Designing a nanobody against a molybdopterin synthase sulfur carrier subunit

The target, the molybdopterin synthase sulfur carrier subunit from a Planctomycetaceae bacterium: MNVQIRLFAAARDVAGCDRVEVLLPDMATAADLRTAISKQYPKLDASIRHSLLAINNQYADDATIIPANADIAWIPPVSGG

The starting binder, a nanobody of 122 residues: QVQLVESGGGLVQAGGSLRLSCAASGSISSFELLGWYRQAPGKQRELVAVIVDGVPTRYADSVEGRSTISSDNAKNTVYLQLSSLKPEDTAVYYCNAERPIDEDSDDEYTYWGQGTQVTVSS

The site on the target has a largely hydrophobic patch (Phe8, Leu52, Ala54, Tyr59 and Ile75) and a charged region (Arg6, Arg12, Asp13, Asp18 and Arg19). At the start, the binder's CDR2 loop covers the patch, CDR1 reaches target Arg6, Phe8 and Arg19, and CDR3 gathers around target Arg12, which sits in a helix.

All structures and binding effects described here come from computation, and none has been measured. Numbering is sequential along each chain, with no antibody scheme. Mutations are always in the binder and are made on the parent, the best design so far.

1. What do G54Y, V55Y and I101E do? In CDR2, Gly54 grazes the target and Val55 rests on target Ala54, Tyr59 and Ile75. In CDR3, Ile101 touches target Arg12, Cys17 and Asp18. Result: They are predicted to destabilize the complex greatly, and no reliable pose emerges. Two adjacent tyrosines may crowd CDR2.

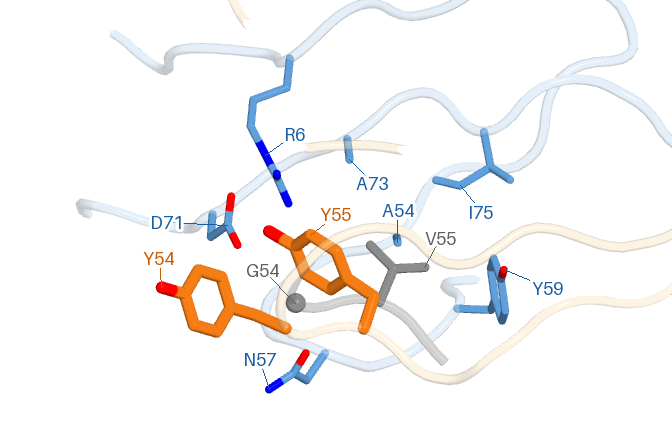
V55Y and G54Y overlaid on the parent's pose near target Ala54, Asn57 and Tyr59, with old side chains gray, new ones orange and target residues blue. Throughout, dashed lines are the polar contacts of just the one model drawn; only those that persist from model to model count as bonds in the text.

2. How do I101L and Y109Q fare in CDR3? The backbones of Ile101 and Tyr109 hydrogen-bond to target Asp18 and Arg12, respectively. Result: Predicted stability is about unchanged, and the parent stays. Both replacements keep the old contacts, probably because leucine resembles isoleucine and backbone bonds need no particular side chain.

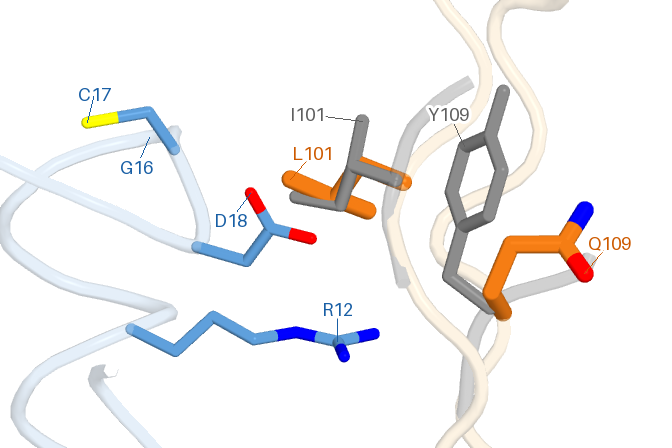
I101L and Y109Q near target Arg12, Cys17 and Asp18.

3. What follows from P56I, I101E, E103Y and T110R? Pro56 in CDR2 lies against target Asn57, Gln58 and Tyr59. In CDR3, Ile101 and Thr110 both contact target Arg12, while Glu103 has no steady partner. Result: The set is predicted to stabilize the complex, and this design becomes the parent. Ile56 additionally reaches target Ala54 and Ile75, while Arg110 forms a salt bridge with target Asp13 and bonds to the backbone of target Ala9. Glu101 keeps the backbone bond to target Asp18 despite their like charges, Tyr103 stays free, and binder Asp53 gains a salt bridge with target Arg6. Hydrophobic packing and charge pairing may both help, but no mutation is isolated.

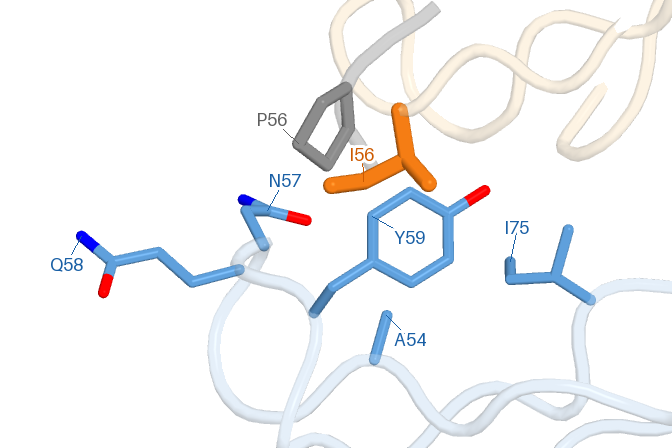
P56I near target Ala54, Asn57, Gln58, Tyr59 and Ile75.

4. What happens with V55N, I56Y, E98L and P100W? Val55 touches target Asn57, Ile56 covers the patch, Glu98 in CDR3 pairs with target Arg12, and Pro100 makes little contact. Result: Strong destabilization is predicted, with no dependable pose. Leucine cannot keep the salt bridge, and tyrosine may be too large at position 56.

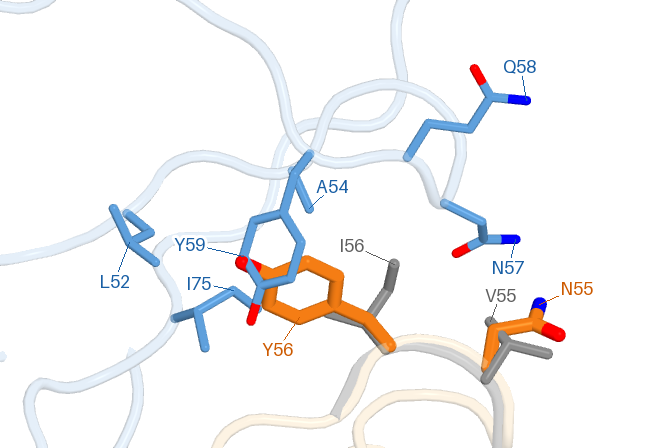
I56Y and V55N overlaid on the parent's pose near target Ala54, Asn57 and Ile75.

5. How does the complex respond to E32V, V55P, E98F and R99Y? Glu32 in CDR1 pairs with target Arg6 and Arg19, and Val55 touches target Asn57. Glu98 and the backbone of Arg99 hold target Arg12. Result: The mutations are predicted to destabilize it severely. The pose is uncertain, but removing two acids that face arginines is a plausible cause.

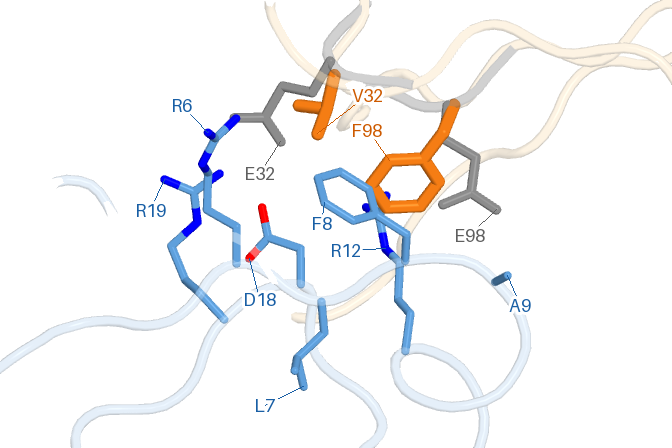
E98F and E32V overlaid on the parent's pose near target Arg6, Arg12 and Arg19.

6. What is the effect of R99K and Y109T? The backbone of Arg99 bonds to target Arg12, while Tyr109 leans on that arginine and bonds to target Asp13. Result: The pair is predicted to stabilize the complex and is carried forward. Lys99 keeps the backbone bond, and target Arg12 gains a hydrogen bond from Thr109, a salt bridge from Glu101 and packing from Arg110, despite the like charge. The smaller threonine may let CDR3 close around it, although either mutation could be responsible.

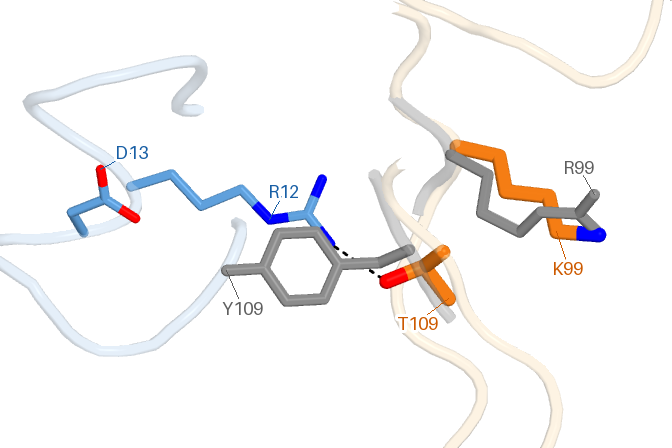
Y109T and R99K near target Arg12 and Asp13.

7. What do I56N, R58F, E98Y and T109S bring? Ile56 covers the patch, and Glu98 and Thr109 hold target Arg12. Arg58 in CDR2 hydrogen-bonds to the target backbone at His50, Ile75 and Pro76. Result: This design is predicted to destabilize the complex sharply and cannot be placed reliably. Phenylalanine cannot make arginine's hydrogen bonds, one of several likely losses.

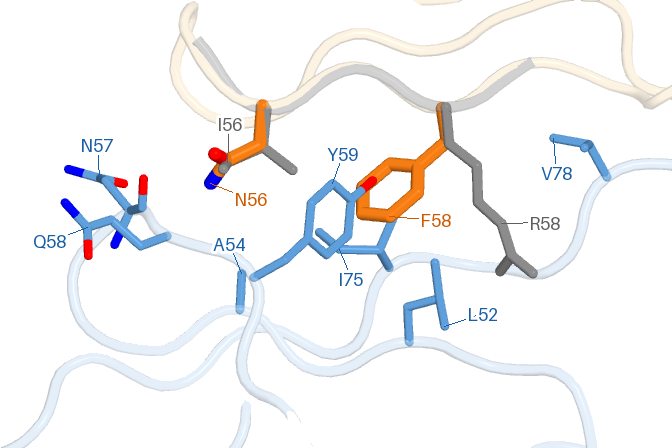
R58F and I56N overlaid on the parent's pose near target Leu52, Tyr59 and Ile75.

8. How do R58A and Y103W compare with the parent? Besides its hydrogen bonds, Arg58 lies against target Leu52, Ile75, Pro76 and Val78. Tyr103 only brushes target Cys17 and Asp18. Result: A large destabilization is predicted. Ala58 touches only target Val78, Trp103 has no steady partner, and framework residues Glu46 and Leu47 lose contacts with target Ser79. Losing the arginine is the likelier cause, given how much it touches.

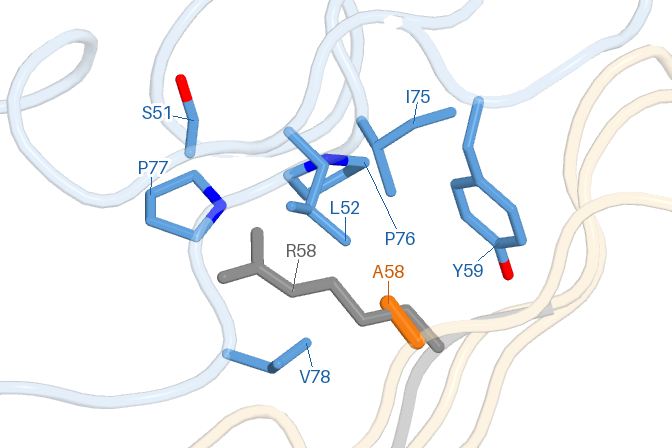
R58A near target Leu52, Ile75, Pro76 and Val78.

9. What comes of T57S, R58T and E101P? The backbone of Thr57 bonds to target Tyr59, Arg58 grips the target backbone, and Glu101 links target Arg12 and Asp18. Result: They are predicted to destabilize the complex greatly, leaving no trustworthy pose. Threonine lacks arginine's reach, and proline has neither a charge nor a backbone NH, so both loops may suffer.

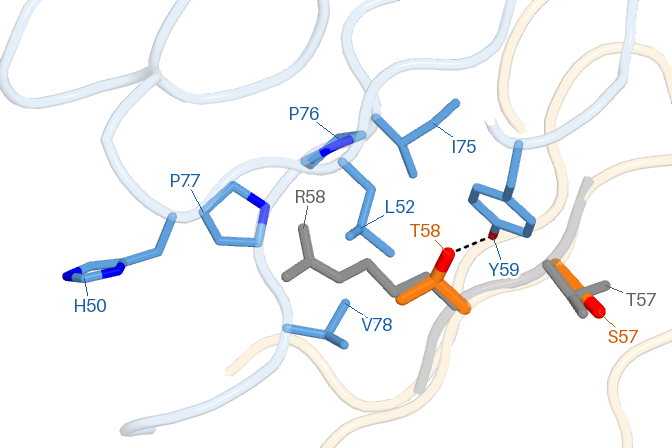
R58T and T57S near target His50, Tyr59, Ile75 and Pro76.

10. What if CDR2 takes V50L, D53N, I56T and T57I? Val50 grazes target Ile75 and Pro76, Asp53 pairs with target Arg6, and Ile56 and Thr57 both contact target Tyr59. Result: The complex is predicted to be strongly destabilized, and its pose is unresolved. Neutralizing Asp53 and placing a smaller, polar residue on the patch could each contribute.

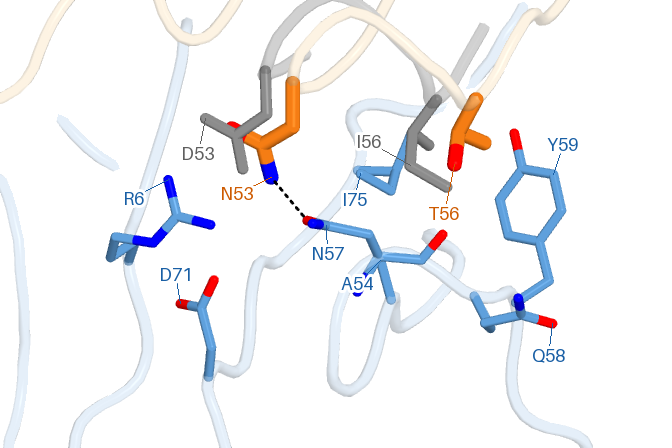
I56T and D53N near target Arg6, Ala54, Tyr59 and Ile75.

11. How do V52D and I56V fare? Val52 in CDR2 sits against target Phe8 and Ile75, and Ile56 also touches the latter. Result: The pair is predicted to destabilize the complex severely, with no reliable pose. Burying a charge against hydrophobic residues is probably costly, and shortening Ile56 may add to the cost.

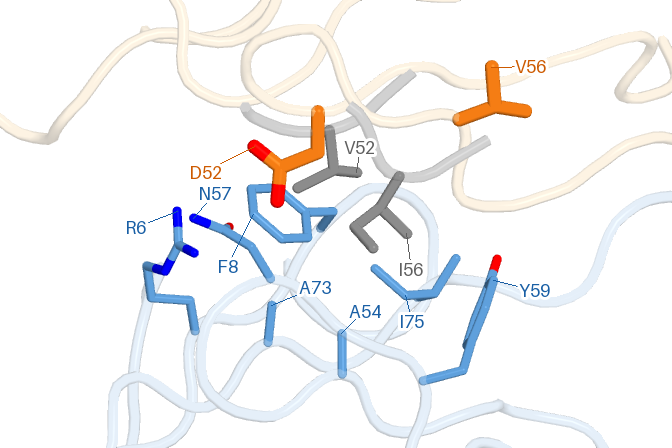
I56V and V52D overlaid on the parent's pose near target Phe8, Ala54 and Ile75.

12. What do K99R, E101R and R110D do in CDR3? All three parent residues contact target Arg12, and Arg110 also engages target Ala9 and Asp13. Result: They are predicted to destabilize the complex. Asp110 pairs with target Arg12 but drops the other partners, Arg101 keeps only its backbone bond to target Asp18, and Arg99 scarcely makes contact. The new salt bridge apparently does not repay these losses.

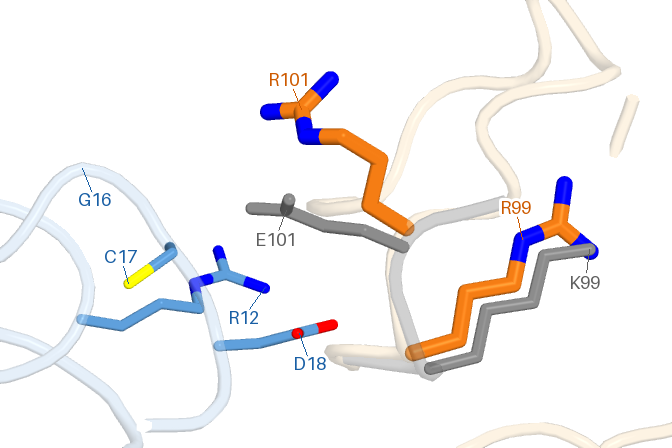
E101R and K99R near target Arg12, Cys17 and Asp18.

13. What follows from D53P and K99W? Asp53 pairs with target Arg6 while lying near target Asp71, and the backbone of Lys99 bonds to target Arg12. Result: Heavy destabilization is predicted, without a credible pose. Proline removes the charge and may distort CDR2, though the bulky tryptophan could also matter.

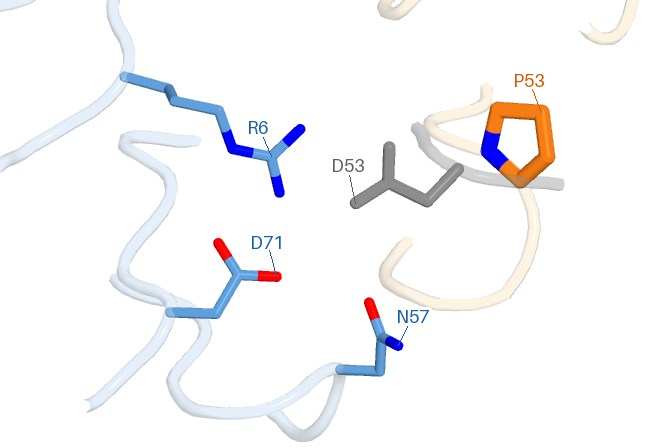
D53P overlaid on the parent's pose near target Arg6, Asn57 and Asp71.

14. What happens with F31L, L33Y and K99Y? In CDR1, Phe31 has no steady contact and Leu33 touches target Phe8 and Pro76. Lys99 bonds through its backbone to target Arg12. Result: This design is predicted to stabilize the complex and becomes the parent. Tyr33 and Tyr99 keep the same partners and Leu31 has none, so the contacts do not explain the gain. An aromatic ring at position 33 may fit the two target rings better, but it is not tested alone.

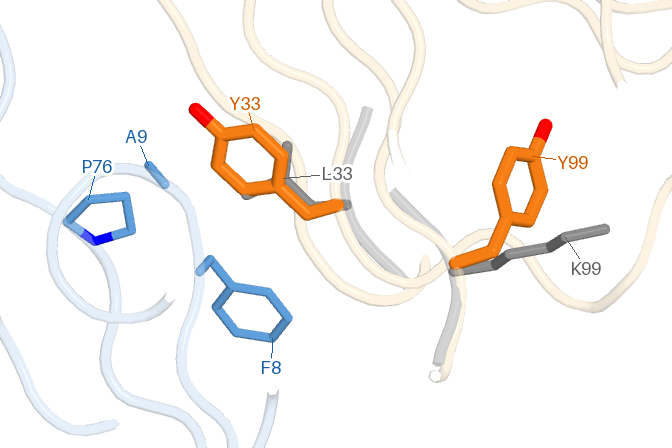
L33Y and K99Y near target Phe8, Ala9 and Pro76.

15. What is the effect of V50M, D53E, Y99S and R110S? Val50 skims the target, and the backbone of Tyr99 bonds to target Arg12. Asp53 and Arg110 pair with target Arg6 and Asp13, respectively. Result: The set is predicted to destabilize the complex greatly, and no clear pose is found. Serine cannot replace the Arg110 salt bridge, and a longer acid at position 53 may fit poorly.

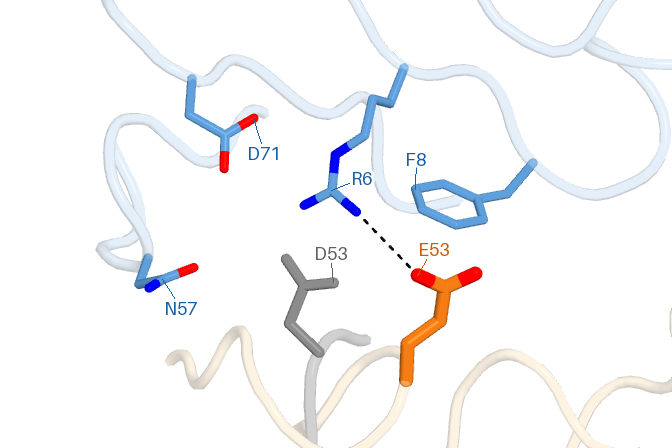
D53E near target Arg6, Phe8, Asn57 and Asp71.

16. How does the complex respond to Y33H and R110G? Tyr33 rests on target Phe8 and Pro76, and Arg110 contacts target Ala9, Arg12 and Asp13. Result: It is predicted to be sharply destabilized, with the pose in doubt. Glycine removes a well-connected side chain and may loosen CDR3, while histidine offers less hydrophobic surface.

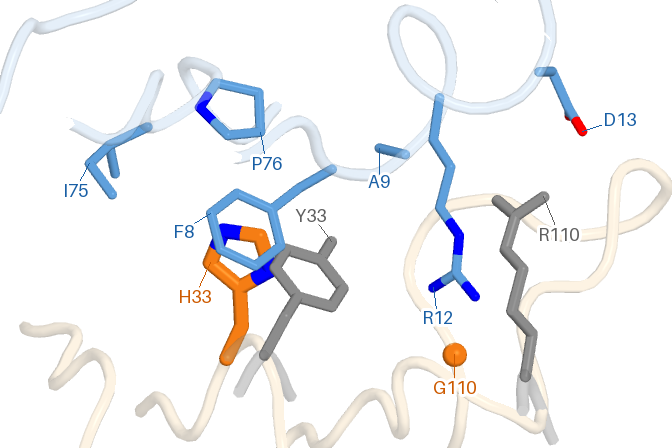
Y33H and R110G near target Phe8, Arg12, Asp13 and Pro76.

17. What comes of Y33N, D53A, I56G and Y59F? Tyr33 and Ile56 cover the patch, Asp53 pairs with target Arg6, and the binder's own Tyr59 grazes target Val78. Result: These mutations are predicted to destabilize the complex severely. No dependable pose remains, probably because packing and a salt bridge are stripped away together.

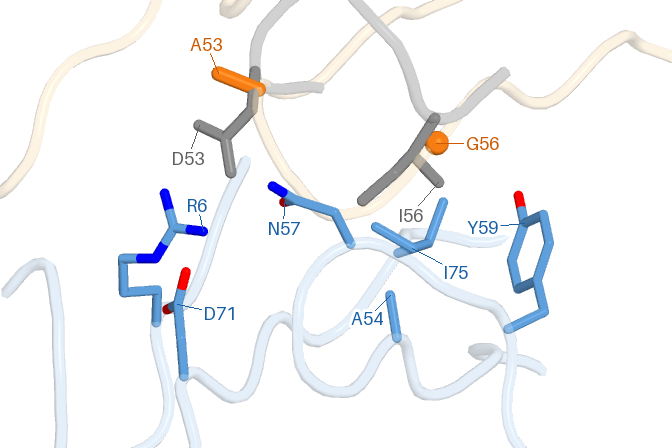
I56G and D53A overlaid on the parent's pose near target Arg6, Ala54 and Ile75.

18. What do R58Y and Y99E bring? Arg58 bonds to the target backbone at His50, Ile75 and Pro76, and the backbone of Tyr99 bonds to target Arg12. Result: The prediction is a large destabilization. Glu99 keeps its backbone bond, whereas Tyr58 lies against target Leu52, Pro77 and Val78 without arginine's hydrogen bonds. Binder Glu46 also lets go of target Ser79. Packing alone seems insufficient at position 58, though Glu99 may share the blame.

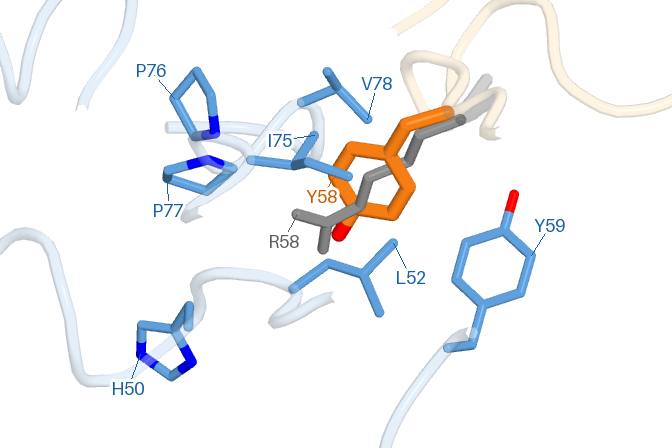
R58Y near target His50, Leu52, Pro77 and Val78.

19. How do Y59E, E98K, Y103K and R110N fare? Binder Tyr59 brushes target Val78, and Tyr103 now hydrogen-bonds to target Asp18. Glu98 and Arg110 pair with target Arg12 and Asp13, respectively. Result: They are predicted to destabilize the complex strongly, with no reliable pose. A likely reason is that both salt bridges are removed and Lys98 would face a positive charge.

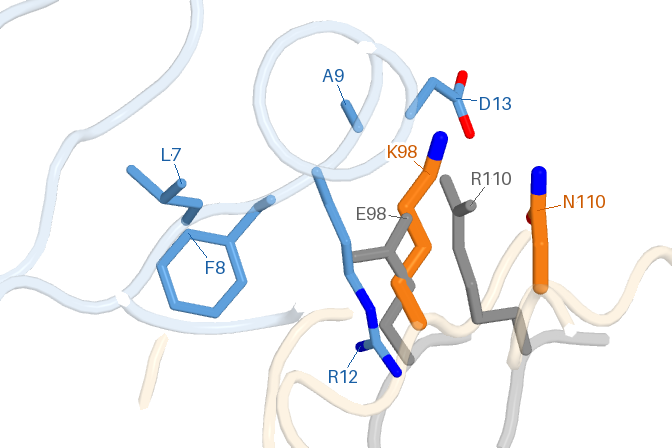
E98K and R110N overlaid on the parent's pose near target Ala9, Arg12 and Asp13.

The best overall is design 14, whose complex is predicted to be far more stable than the starting one, with a confidently modelled interface. It carries F31L, L33Y, P56I, R99Y, I101E, E103Y, Y109T and T110R, accumulated through designs 3, 6 and 14.

Its sequence: QVQLVESGGGLVQAGGSLRLSCAASGSISSLEYLGWYRQAPGKQRELVAVIVDGVITRYADSVEGRSTISSDNAKNTVYLQLSSLKPEDTAVYYCNAEYPEDYDSDDETRYWGQGTQVTVSS

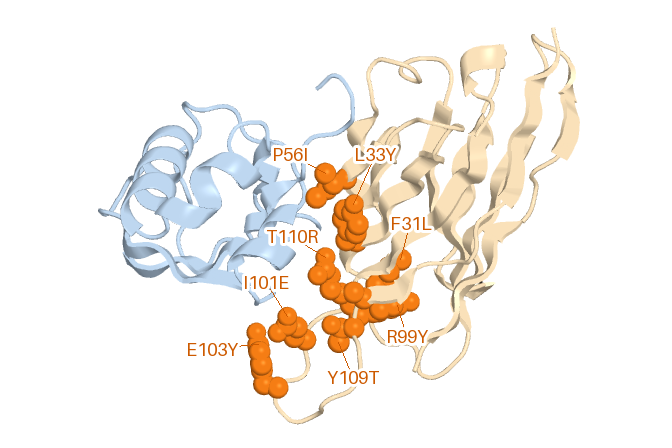
The whole final complex, with the target pale blue, the binder pale orange and side chains that differ from the start as orange spheres.

On the target's hydrophobic patch, the predictions favor aliphatic side chains at binder Val52 and Ile56, with Tyr33 against target Phe8 and Pro76. Alongside them, binder Arg58 appears to supply both packing and hydrogen bonds to the target backbone, and every design that replaces it fares far worse. Framework residues Glu46, Leu47 and Ala60 extend the interface to target Val78 and Ser79.

In the charged region, the predictions favor complementary partners: Glu32 for target Arg6 and Arg19, Asp53 for target Arg6, Glu98, Glu101 and the small polar Thr109 for target Arg12, and Arg110 for target Asp13. Binder position 99 bonds through its backbone and accepts several side chains.

The predictions argue against putting charged or small polar residues on the patch, crowding CDR2 with aromatic rings, and removing or reversing the paired charges. Because every design combines mutations, these preferences are firmer for groups of positions than for any single residue.